# Computational notebook: minibinder substitutions against a bacterial ATP-binding protein

The target is an ATP-binding protein from Bacteria; the chain shown may be one domain of it.

Target sequence: MLDQKRGRYHLNTPSSSENLGQIRDFVGEIARKAGFTEEYVNKIQIAVDEACTNVVQHAYKGMIPKDIDVLVEVNSDKLTVTVSDQGRGFDPHSFPPLDMNAYFANLKRGGLGIYLIHMLMDEVEFMINPGRKNSVRMVKFLHPVESSERKQNQKILLEKSRERKRHAVSE

Starting binder sequence: MSREEREERRRVARNIYNILMEVADALLKKLEKEYRRSKEGGDSEKADKDYAELREKIYSLFGDRLEKRLKIFGEEGRRRRRRR

Modelled complex:
């Protein structure tokens, strides 16, 4: 059947904290219509909030705040959110590390918000072009992953119940 | 004003709380693991200082978000209506 939600949705707002709610609602509405569960909608919203917060904080580095550009693309398999700005870009010394464990082991500042994004989204890609366009591309796949996760959790609980299986194994 | 909207907001806040707690727990576990490695690496005083500092940063980061979600963001909706 024709997939009900293929689309490209665009929101451009000033990069200030008061606009984060608008972005959150924008992304949440699209994710909900795409068929994500409420828990997954919330995960997507948290990741996008974190990405936008990074833009807001970065845009204040001695510059007049610029816009946040949010592009949401939906197809039958996934939702992709791209958050972009046109500022000076990331400080090269503050560039998020590719390996969160290595960053954490060296106790460098920053990156904890980036870890949250990576934990909540299925794919994360940073595209940094200082002075032109800086973007974070975040992907969440549309599938009954939450059902599988609940079944996995219930399976773990069943395995705990099966402690008594020690008796049944001797059958 | 609707009761259904209030229930949905509470459910969303609970989801956000659970999500953030799971991530915070994961980060604290990784920090504990790095702390043990640093202690074995020889500079015990530096390891203790780094552990305490980074642990506090993790608490502060996620504590602020939890507080906003459980009190300030939920209260932020009410505060927009009642100002204070």
């Amino acid at each position: 059947m024709l997939d009900q939600k293929r689309g490209r949705y665009h929101l451009n707002t000033p990069s200030s904290s008061e606009n984060l709610g608008q972005i959150r609602d924008f992304v949440g509405e699209i994710a909900r219509k795409a068929g994500f569960t409420e828990e997954y909608v919330n995960k997507i919203q948290i990741a996008v909030d974190e990405a936008c917060t990074n833009v807001v904080q970065h845009a204040y580095k001695g510059m007049i705040p610029k816009d946040i550009d949010v592009l949401v693309e939906v197809n039958s398999d996934k939702l992709t959110v791209t958050v972009s700005d046109q500022g000076r870009g990331f400080d090269p010394h503050s560039f998020p590390p590719l390996d969160m464990n290595a960053y954490f082991a060296n106790l460098k500042r920053g990156g904890l918000g980036i870890y949250l994004i990576h934990m909540l989204m299925d794919e994360v890609e940073f595209m940094i072009n200082p002075g032109r366009k800086n973007s974070v591309r975040m992907v969440k796949f549309l599938h009954p992953v939450e059902s599988s996760e609940r079944k996995q959790n219930q399976k773990i609980l069943l395995e705990k119940s099966r402690e008594r299986k020690r008796h049944a194994v001797s059958e | 004003m609707s009761r259904e909207e209030r229930e949905e907001r509470r459910r969303v806040a609970r989801n956000i709380y659970n999500i953030l707690m799971e991530v915070a727990d994961a980060l604290l576990k990784k920090l504990e693991k790095e702390y043990r490695r640093s202690k074995e690496g020889g500079d015990s005083e530096k390891a203790d200082k780094d552990y305490a500092e980074l642990r506090e940063k993790i608490y502060s980061l996620f504590g602020d978000r939890l507080e906003k979600r459980l009190k300030i963001f939920g209260e932020e909706g009410r505060r927009r209506r009642r100002r204070r």

Every structure, contact and outcome below was computed; none was measured in an assay.

## Step 1: I19→W

This substitution replaced an isoleucine in the binder's first helix with tryptophan. It was predicted to be deleterious, so the starting design stayed the running best.

I19 had sat among the target's N42, K43, I46 and L120, an apolar side chain against a largely apolar patch. W19 could not be placed with confidence, so no replacement contacts can be read. A likely reason is size: the bulky indole may not fit a space that isoleucine fills.

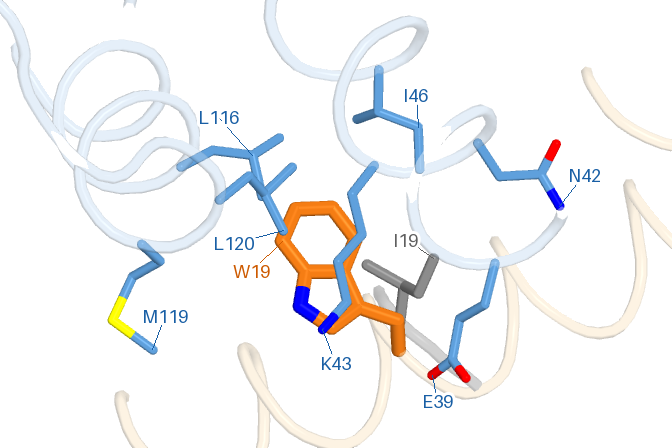
Close-up of I19→W, with the old side chain gray, the new one orange and the target's E39, N42, K43, I46, L116, M119 and L120 blue; the variant is laid onto the earlier design's pose. Dashes in these pictures mark polar contacts in a single prediction; a bond that most other predictions lack is treated as absent in the text.

## Step 2: L61→R

Here a leucine in the binder's second helix became arginine. The substitution was predicted to strengthen binding, and it was carried forward as the new running best.

L61 had packed against the target's L112, and R61 kept that contact. Elsewhere, the binder's V23 gained packing on the target's Y115, and the binder's E34 gained packing on the target's F104. Arginine probably suits this position because its long aliphatic stretch can lie against a leucine while its charge remains compatible with water.

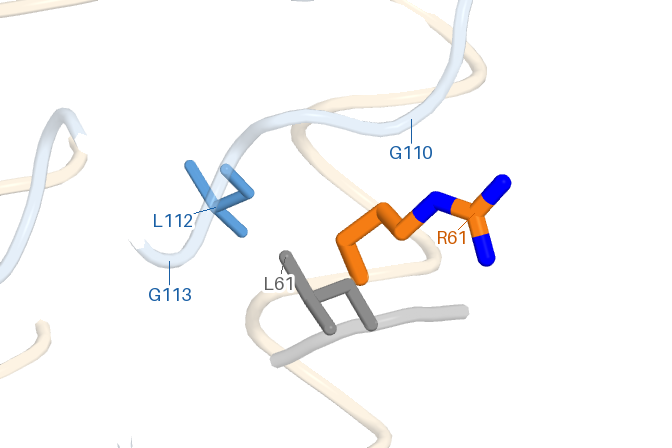
Close-up of L61→R, with the target's G110, L112 and G113 drawn.

## Step 3: I19→M/D50→N/F62→Q/E76→D

Four substitutions came together, one in the first helix and three in the second. The set was predicted to be strongly deleterious, and the running best did not change.

In the running best, I19 packed on the target's N42, K43, I46 and L120, while F62 packed on its L112 and L116. D50 formed a salt bridge with the target's K108, and E76 made only light contact with G21 and R24. None of the four new side chains was positioned reliably. Replacing the apolar F62 with a polar glutamine is a plausible source of harm, but this set cannot separate it from the other three changes.

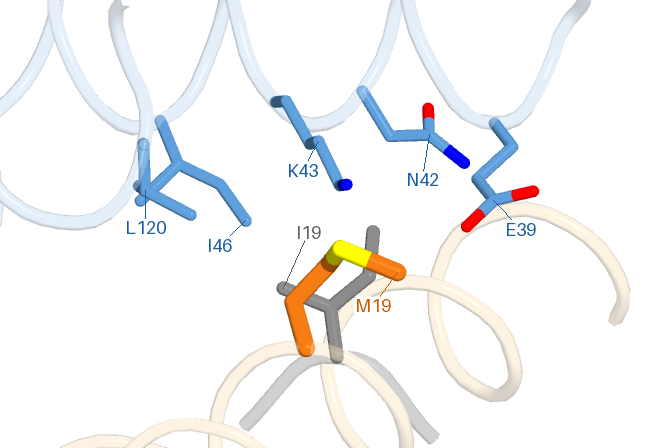
Close-up of I19→M, with the target's E39, N42, K43, I46 and L120 drawn.

## Step 4: L20→E/R37→E/R80→W

This set put glutamate at two positions of the first helix and tryptophan near the end of the second. Together the substitutions were predicted to weaken binding, and the running best was kept.

L20 had lightly touched the target's L116; E20 lay loosely near I46 and L116. R37 lost a slight contact with N101, and position 80 had no lasting contact before or after. The binder's F62 also lost its packing on L116, and its R65 lost its packing on E50. A charged glutamate beside apolar I46 and L116 may be part of the problem, though the three changes were not tested apart.

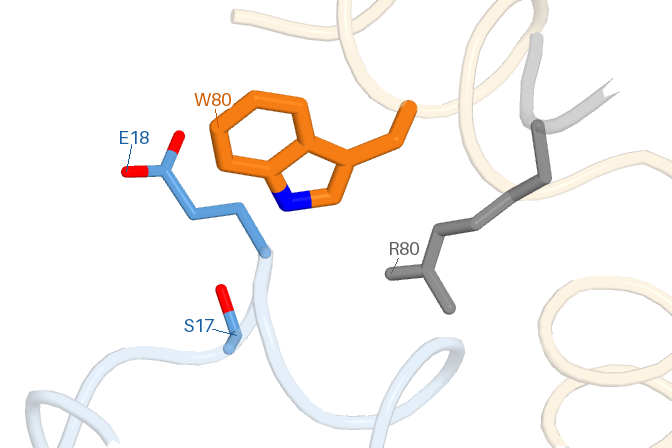
Close-up of R80→W, with the target's S17 and E18 drawn and the old binder laid onto the new pose.

## Step 5: I19→Q

Position 19 changed again, this time alone and to glutamine. The substitution was predicted to be severely harmful, and the running best remained in place.

The isoleucine's contacts with the target's N42, K43, I46 and L120 had no dependable replacement, because Q19 could not be placed with confidence. Glutamine is not much larger than isoleucine, so bulk is a less likely explanation here than polarity: an amide is poorly matched to the apolar side chains of I46 and L120.

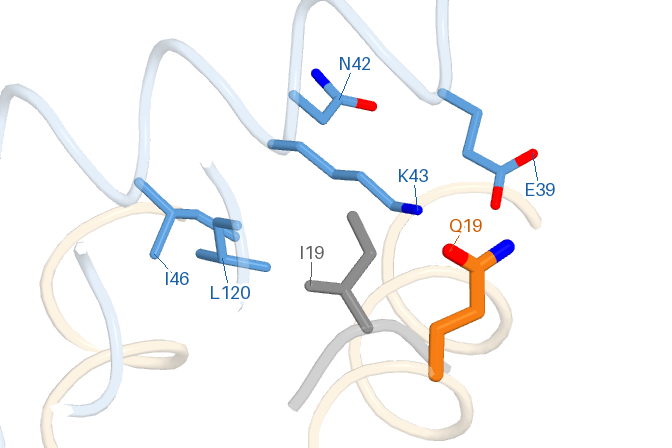
Close-up of I19→Q, with the target's E39, N42, K43, I46 and L120 drawn and the variant laid onto the earlier design's pose.

## Step 6: F62→Q

This was one member of the step 3 set, now made by itself in the second helix. It was predicted to be highly deleterious, and the running best stood.

F62 had packed on the target's L112 and L116; Q62 kept no lasting contact with the target. The binder's V23 also lost its packing on Y115. The likely cause is the loss of a large apolar ring facing two leucines. This substitution alone could therefore account for much of the harm in step 3, though that does not clear the other three.

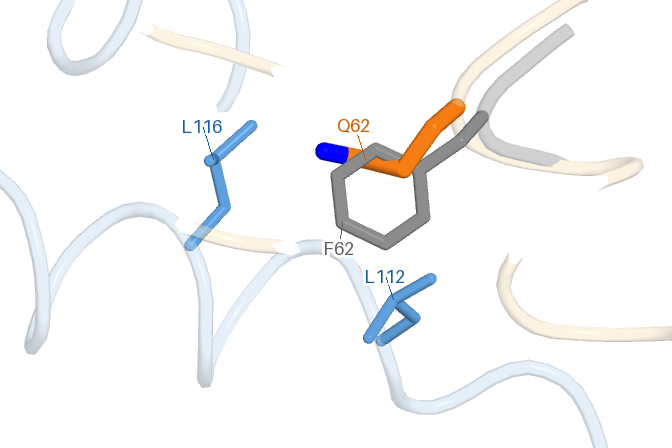
Close-up of F62→Q, with the target's L112 and L116 drawn.

## Step 7: K30→S/R61→Y/R80→N

One substitution fell in the first helix and two in the second. The combination was predicted to be beneficial and became the new running best.

K30 had packed on the target's M100, whereas S30 packed on F104. R61 had packed on L112; Y61 packed on both L112 and L116 and formed a hydrogen bond with E50. Position 80 stayed free of lasting contact. Not everything improved: F62 lost its packing on L112 and L116, and R65 lost its packing on L112, while E34 gained packing on N101. Tyrosine's ring and hydroxyl suit a site offering both leucines and an acid, but the benefit cannot be assigned to it alone.

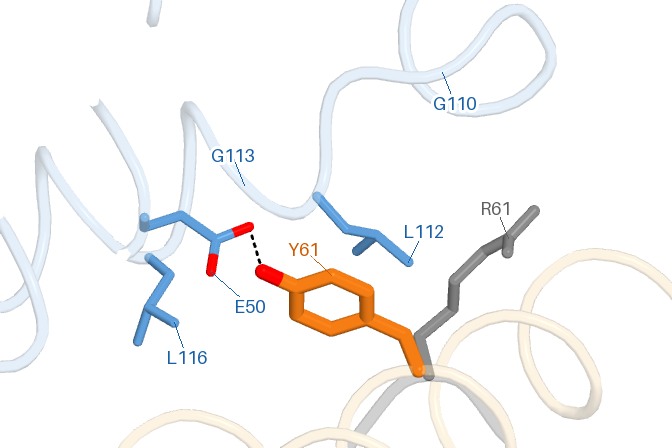
Close-up of R61→Y, with the target's E50, G110, L112, G113 and L116 drawn.

## Step 8: V12→M/E34→Q/K57→L

Two first-helix positions and one second-helix position changed together. The set was predicted to be deleterious and was not carried forward.

The binder shifted on the target. V12 had lightly touched E38 and N42, and M12 kept only the N42 contact. E34 had packed on N101 and F104, while Q34 packed on D99. K57 had packed on L112 and used its side chain to hydrogen-bond to the backbone of K108; L57 packed on L107 instead. L31 moved from F104 to M100 and Y103, D50 gained packing on M100, L27 lost F104 and L54 lost L107. Leucine cannot replace lysine's hydrogen bond, which may have contributed, but the shift blurs any single cause.

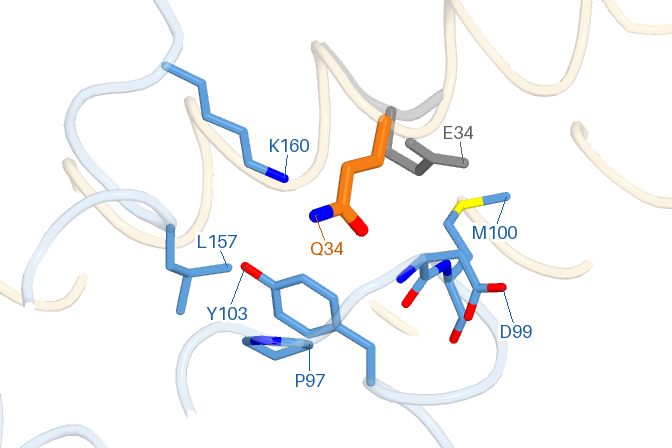
Close-up of E34→Q, with the target's P97, D99, M100, Y103, L157 and K160 drawn and the old binder laid onto the new pose.

## Step 9: L31→N/L54→F/R69→M

This set changed one residue in the first helix and two in the second. It was predicted to be neutral overall, so the running best carried on unchanged.

L31 had packed on the target's F104, a contact that became slight with N31. F54 kept L54's packing on F104 and L107 and added K108 and L112. M69 still packed on I46 and D49, but the salt bridges from R69 to D49 and E50 were gone. L27 also lost F104, and E34 lost N101. The broader aromatic contact at position 54 may have offset losses elsewhere, though the set does not prove it.

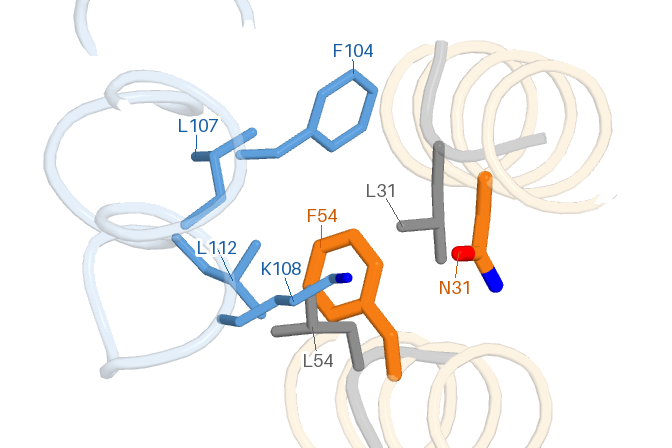
Close-up of L54→F and L31→N, with the target's F104, L107, K108 and L112 drawn.

## Step 10: A26→H

A small alanine in the first helix became histidine. The substitution was predicted to make little difference, and the running best was retained.

A26 had only grazed the target's Y115 and M119. H26 formed a hydrogen bond with Y115 and packed on M119, while the binder's R11 gained packing on E38. These contacts look favorable, yet no clear benefit was predicted, and they do not explain why.

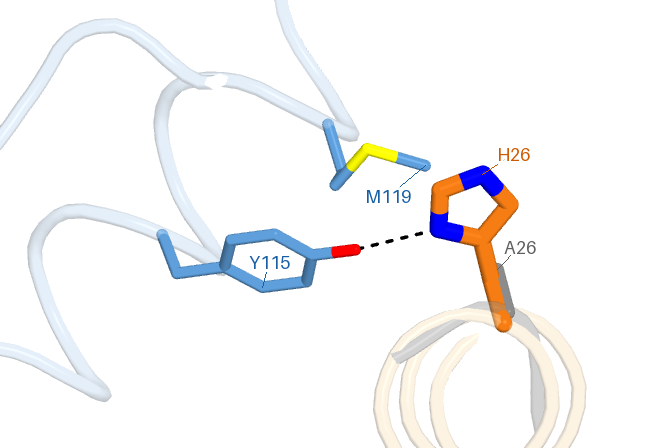
Close-up of A26→H, with the target's Y115 and M119 drawn.

## Step 11: R69→K

This second-helix substitution exchanged one positively charged side chain for another. It was predicted to be harmless, neither helping nor hurting noticeably, and was not adopted.

R69 had packed on the target's I46 and formed salt bridges with D49 and E50. K69 kept both salt bridges and packed on D49 rather than I46. The retained positive charge beside two acids probably explains the similar result.

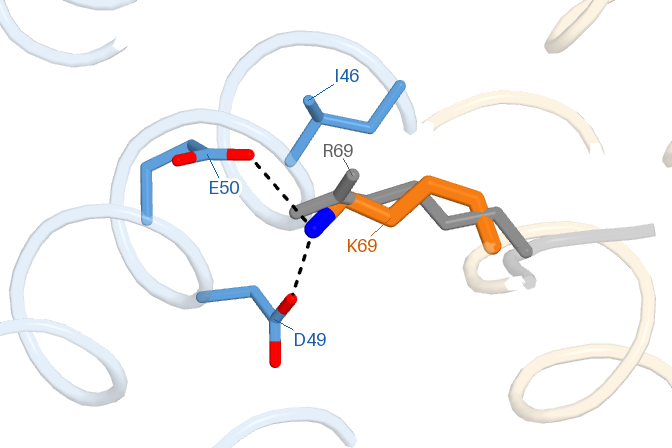
Close-up of R69→K, with the target's I46, D49 and E50 drawn and the old binder laid onto the new pose.

## Step 12: D50→E

Here one acid replaced another in the second helix. The effect was predicted to be neutral, and the running best stayed as it was.

D50 had formed a salt bridge with the target's K108, but the longer E50 of the binder held no lasting contact. Since losing the bridge changed so little, it probably contributes only modestly to predicted binding.

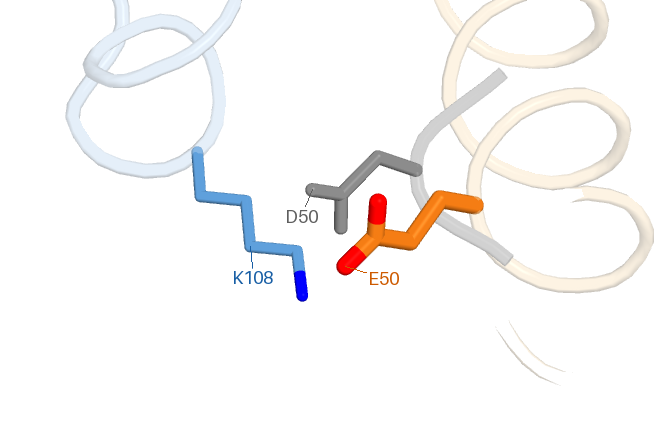
Close-up of D50→E, with the target's K108 drawn.

## Step 13: L54→W/Y59→E/Y61→R/R69→K

Four second-helix substitutions were combined, one of them returning position 61 to arginine. The set was predicted to be helpful and became the running best.

The binder again shifted. L54 had packed on the target's F104 and L107; W54 packed on N101, F104 and A105. Position 59 had no lasting contact either way. Y61 gave up its hydrogen bond to E50 and its packing on L112 and L116, leaving R61 in light contact with L107, K108, R109 and L112. K69 kept the salt bridges to D49 and E50 without the I46 contact. The binder's N15 gained E39, I16 gained N42 and L27 gained Y103. Tryptophan's broad aromatic surface may suit F104, but only R69→K had been tested alone, where it was neutral, so credit among the others remains open.

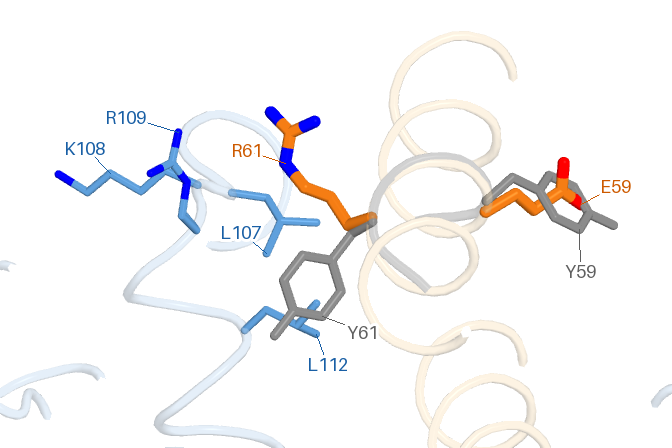
Close-up of Y61→R and Y59→E, with the target's L107, K108, R109 and L112 drawn and the old binder laid onto the new pose.

## Step 14: E8→K

This first-helix substitution reversed a charge. It was predicted to have no appreciable effect, and the running best was left in place.

E8 had no lasting contact with the target. K8 came near the target's R32, a residue of like charge. With no established contact to lose, a small effect is unsurprising.

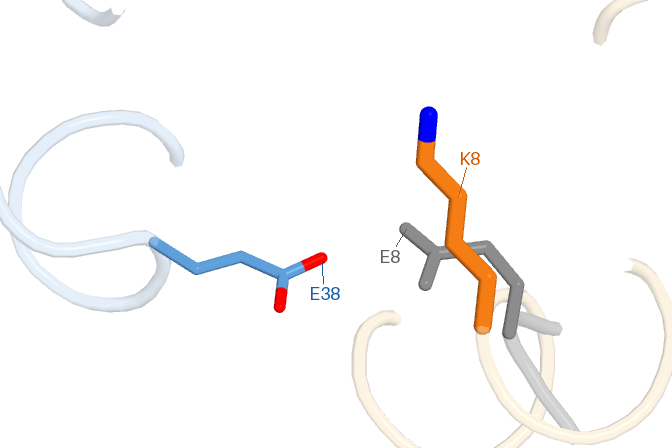
Close-up of E8→K, with the target's E38 drawn.

## Step 15: A24→H/L27→I/R36→N/R65→V

Three first-helix substitutions were joined by one in the second. Together they were predicted to be harmful, and the running best was kept.

Position 24 had no lasting contact before or after. L27 had packed on the target's Y103, F104 and Y115, but I27 retained only Y115. R36 lost a slight contact with E163. R65 had packed on E50, L112 and L116, formed a salt bridge with E50 and used its side chain to hydrogen-bond to the backbone of R109; V65 only brushed L116. N15 also lost E39, and E34 lost its hydrogen bond and packing with N101. Valine cannot supply arginine's charge, a likely contributor, although the set does not isolate it.

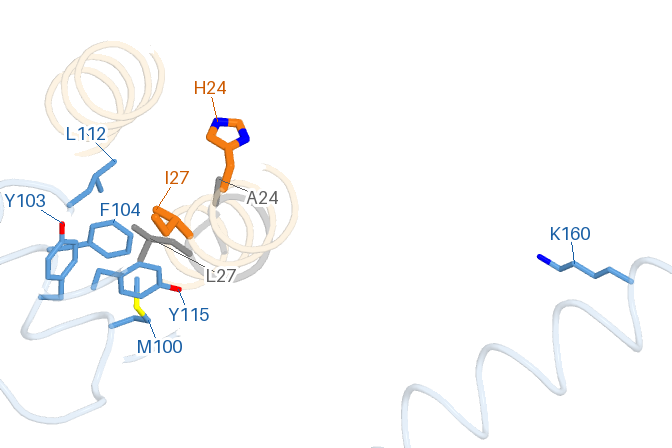
Close-up of L27→I and A24→H, with the target's M100, Y103, F104, L112, Y115 and K160 drawn.

## Step 16: A26→H/S30→E/E76→D

Two first-helix substitutions were made with one in the second. The set was predicted to be neutral, and the running best was not replaced.

As in step 10, H26 hydrogen-bonded to the target's Y115 and packed on M119. S30's slight contacts with M100 and F104 disappeared with E30. E76 had packed on R24 and D25, bridged to R24 and hydrogen-bonded through its side chain to the backbone of D25. D76 kept the salt bridge and the unfavorable closeness to acidic D25, but lost the rest. R79 gained a side-chain hydrogen bond to the backbone of G21, while E34 lost N101 and W54 lost A105. Keeping the R24 salt bridge may have helped limit the effect.

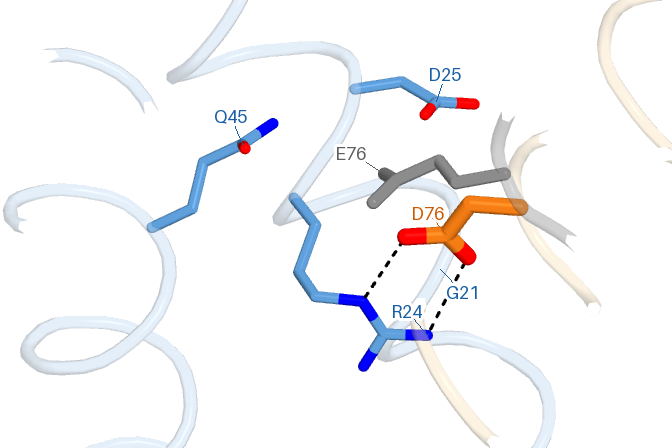
Close-up of E76→D, with the target's G21, R24, D25 and Q45 drawn.

## The final design

The overall best is the design adopted in step 13. It differs from the start by K30→S, L54→W, Y59→E, L61→R, R69→K and R80→N, and is predicted to bind far more strongly than the starting design.

Final binder sequence: MSREEREERRRVARNIYNILMEVADALLKSLEKEYRRSKEGGDSEKADKDYAEWREKIESRFGDRLEKKLKIFGEEGRRNRRRR

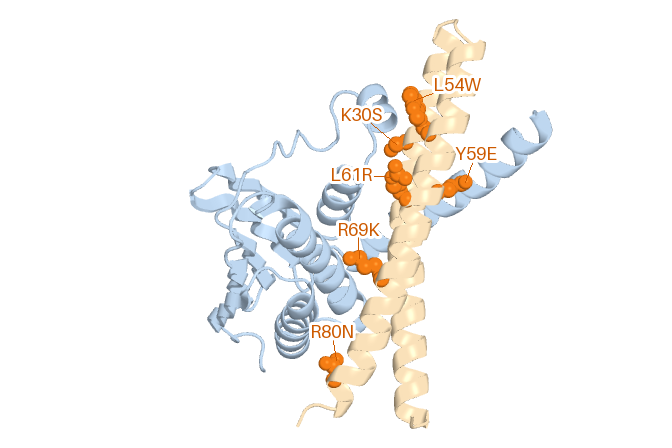
The whole final complex, with the target pale blue, the binder pale orange and the side chains that differ from the start shown as orange spheres.

## What this target wants from a binder

The predictions favor an apolar core along both binder helices, with charged side chains matched to the target's charges around it. Isoleucine at position 19 is the clearest requirement in the first helix: tryptophan and glutamine were each harmful alone, and methionine appeared in a strongly harmful set. Phenylalanine at position 62, facing the target's L112 and L116, is equally clear in the second, since glutamine there was highly deleterious by itself.

Other apolar positions support this core. L20, V23 and L27 meet the target's L116, M119 and Y115 region, and W54, I58 and L31 meet F104. The evidence is softer here: L20→E and L27→I were harmful only within sets, tryptophan at 54 helped only within one, and a set containing L31→N was neutral.

Near the target's acidic D49 and E50, a positive charge at position 69 is reasonable, with lysine and arginine nearly interchangeable; methionine was also tolerated within a neutral set. R65 bridges to E50 and is worth keeping, although its replacement by valine was tested only in company. At position 61, arginine was better than leucine in a direct comparison, while tyrosine and arginine each appeared in a helpful set, leaving their order unsettled. An acid at position 76 can pair with the target's R24.

The main things to avoid are polar replacements at positions 19 and 62, and an oversized ring at 19. New contacts alone are not a reliable guide either: A26→H gained a hydrogen bond without a clear predicted benefit, and D50→E lost a salt bridge without a clear predicted cost.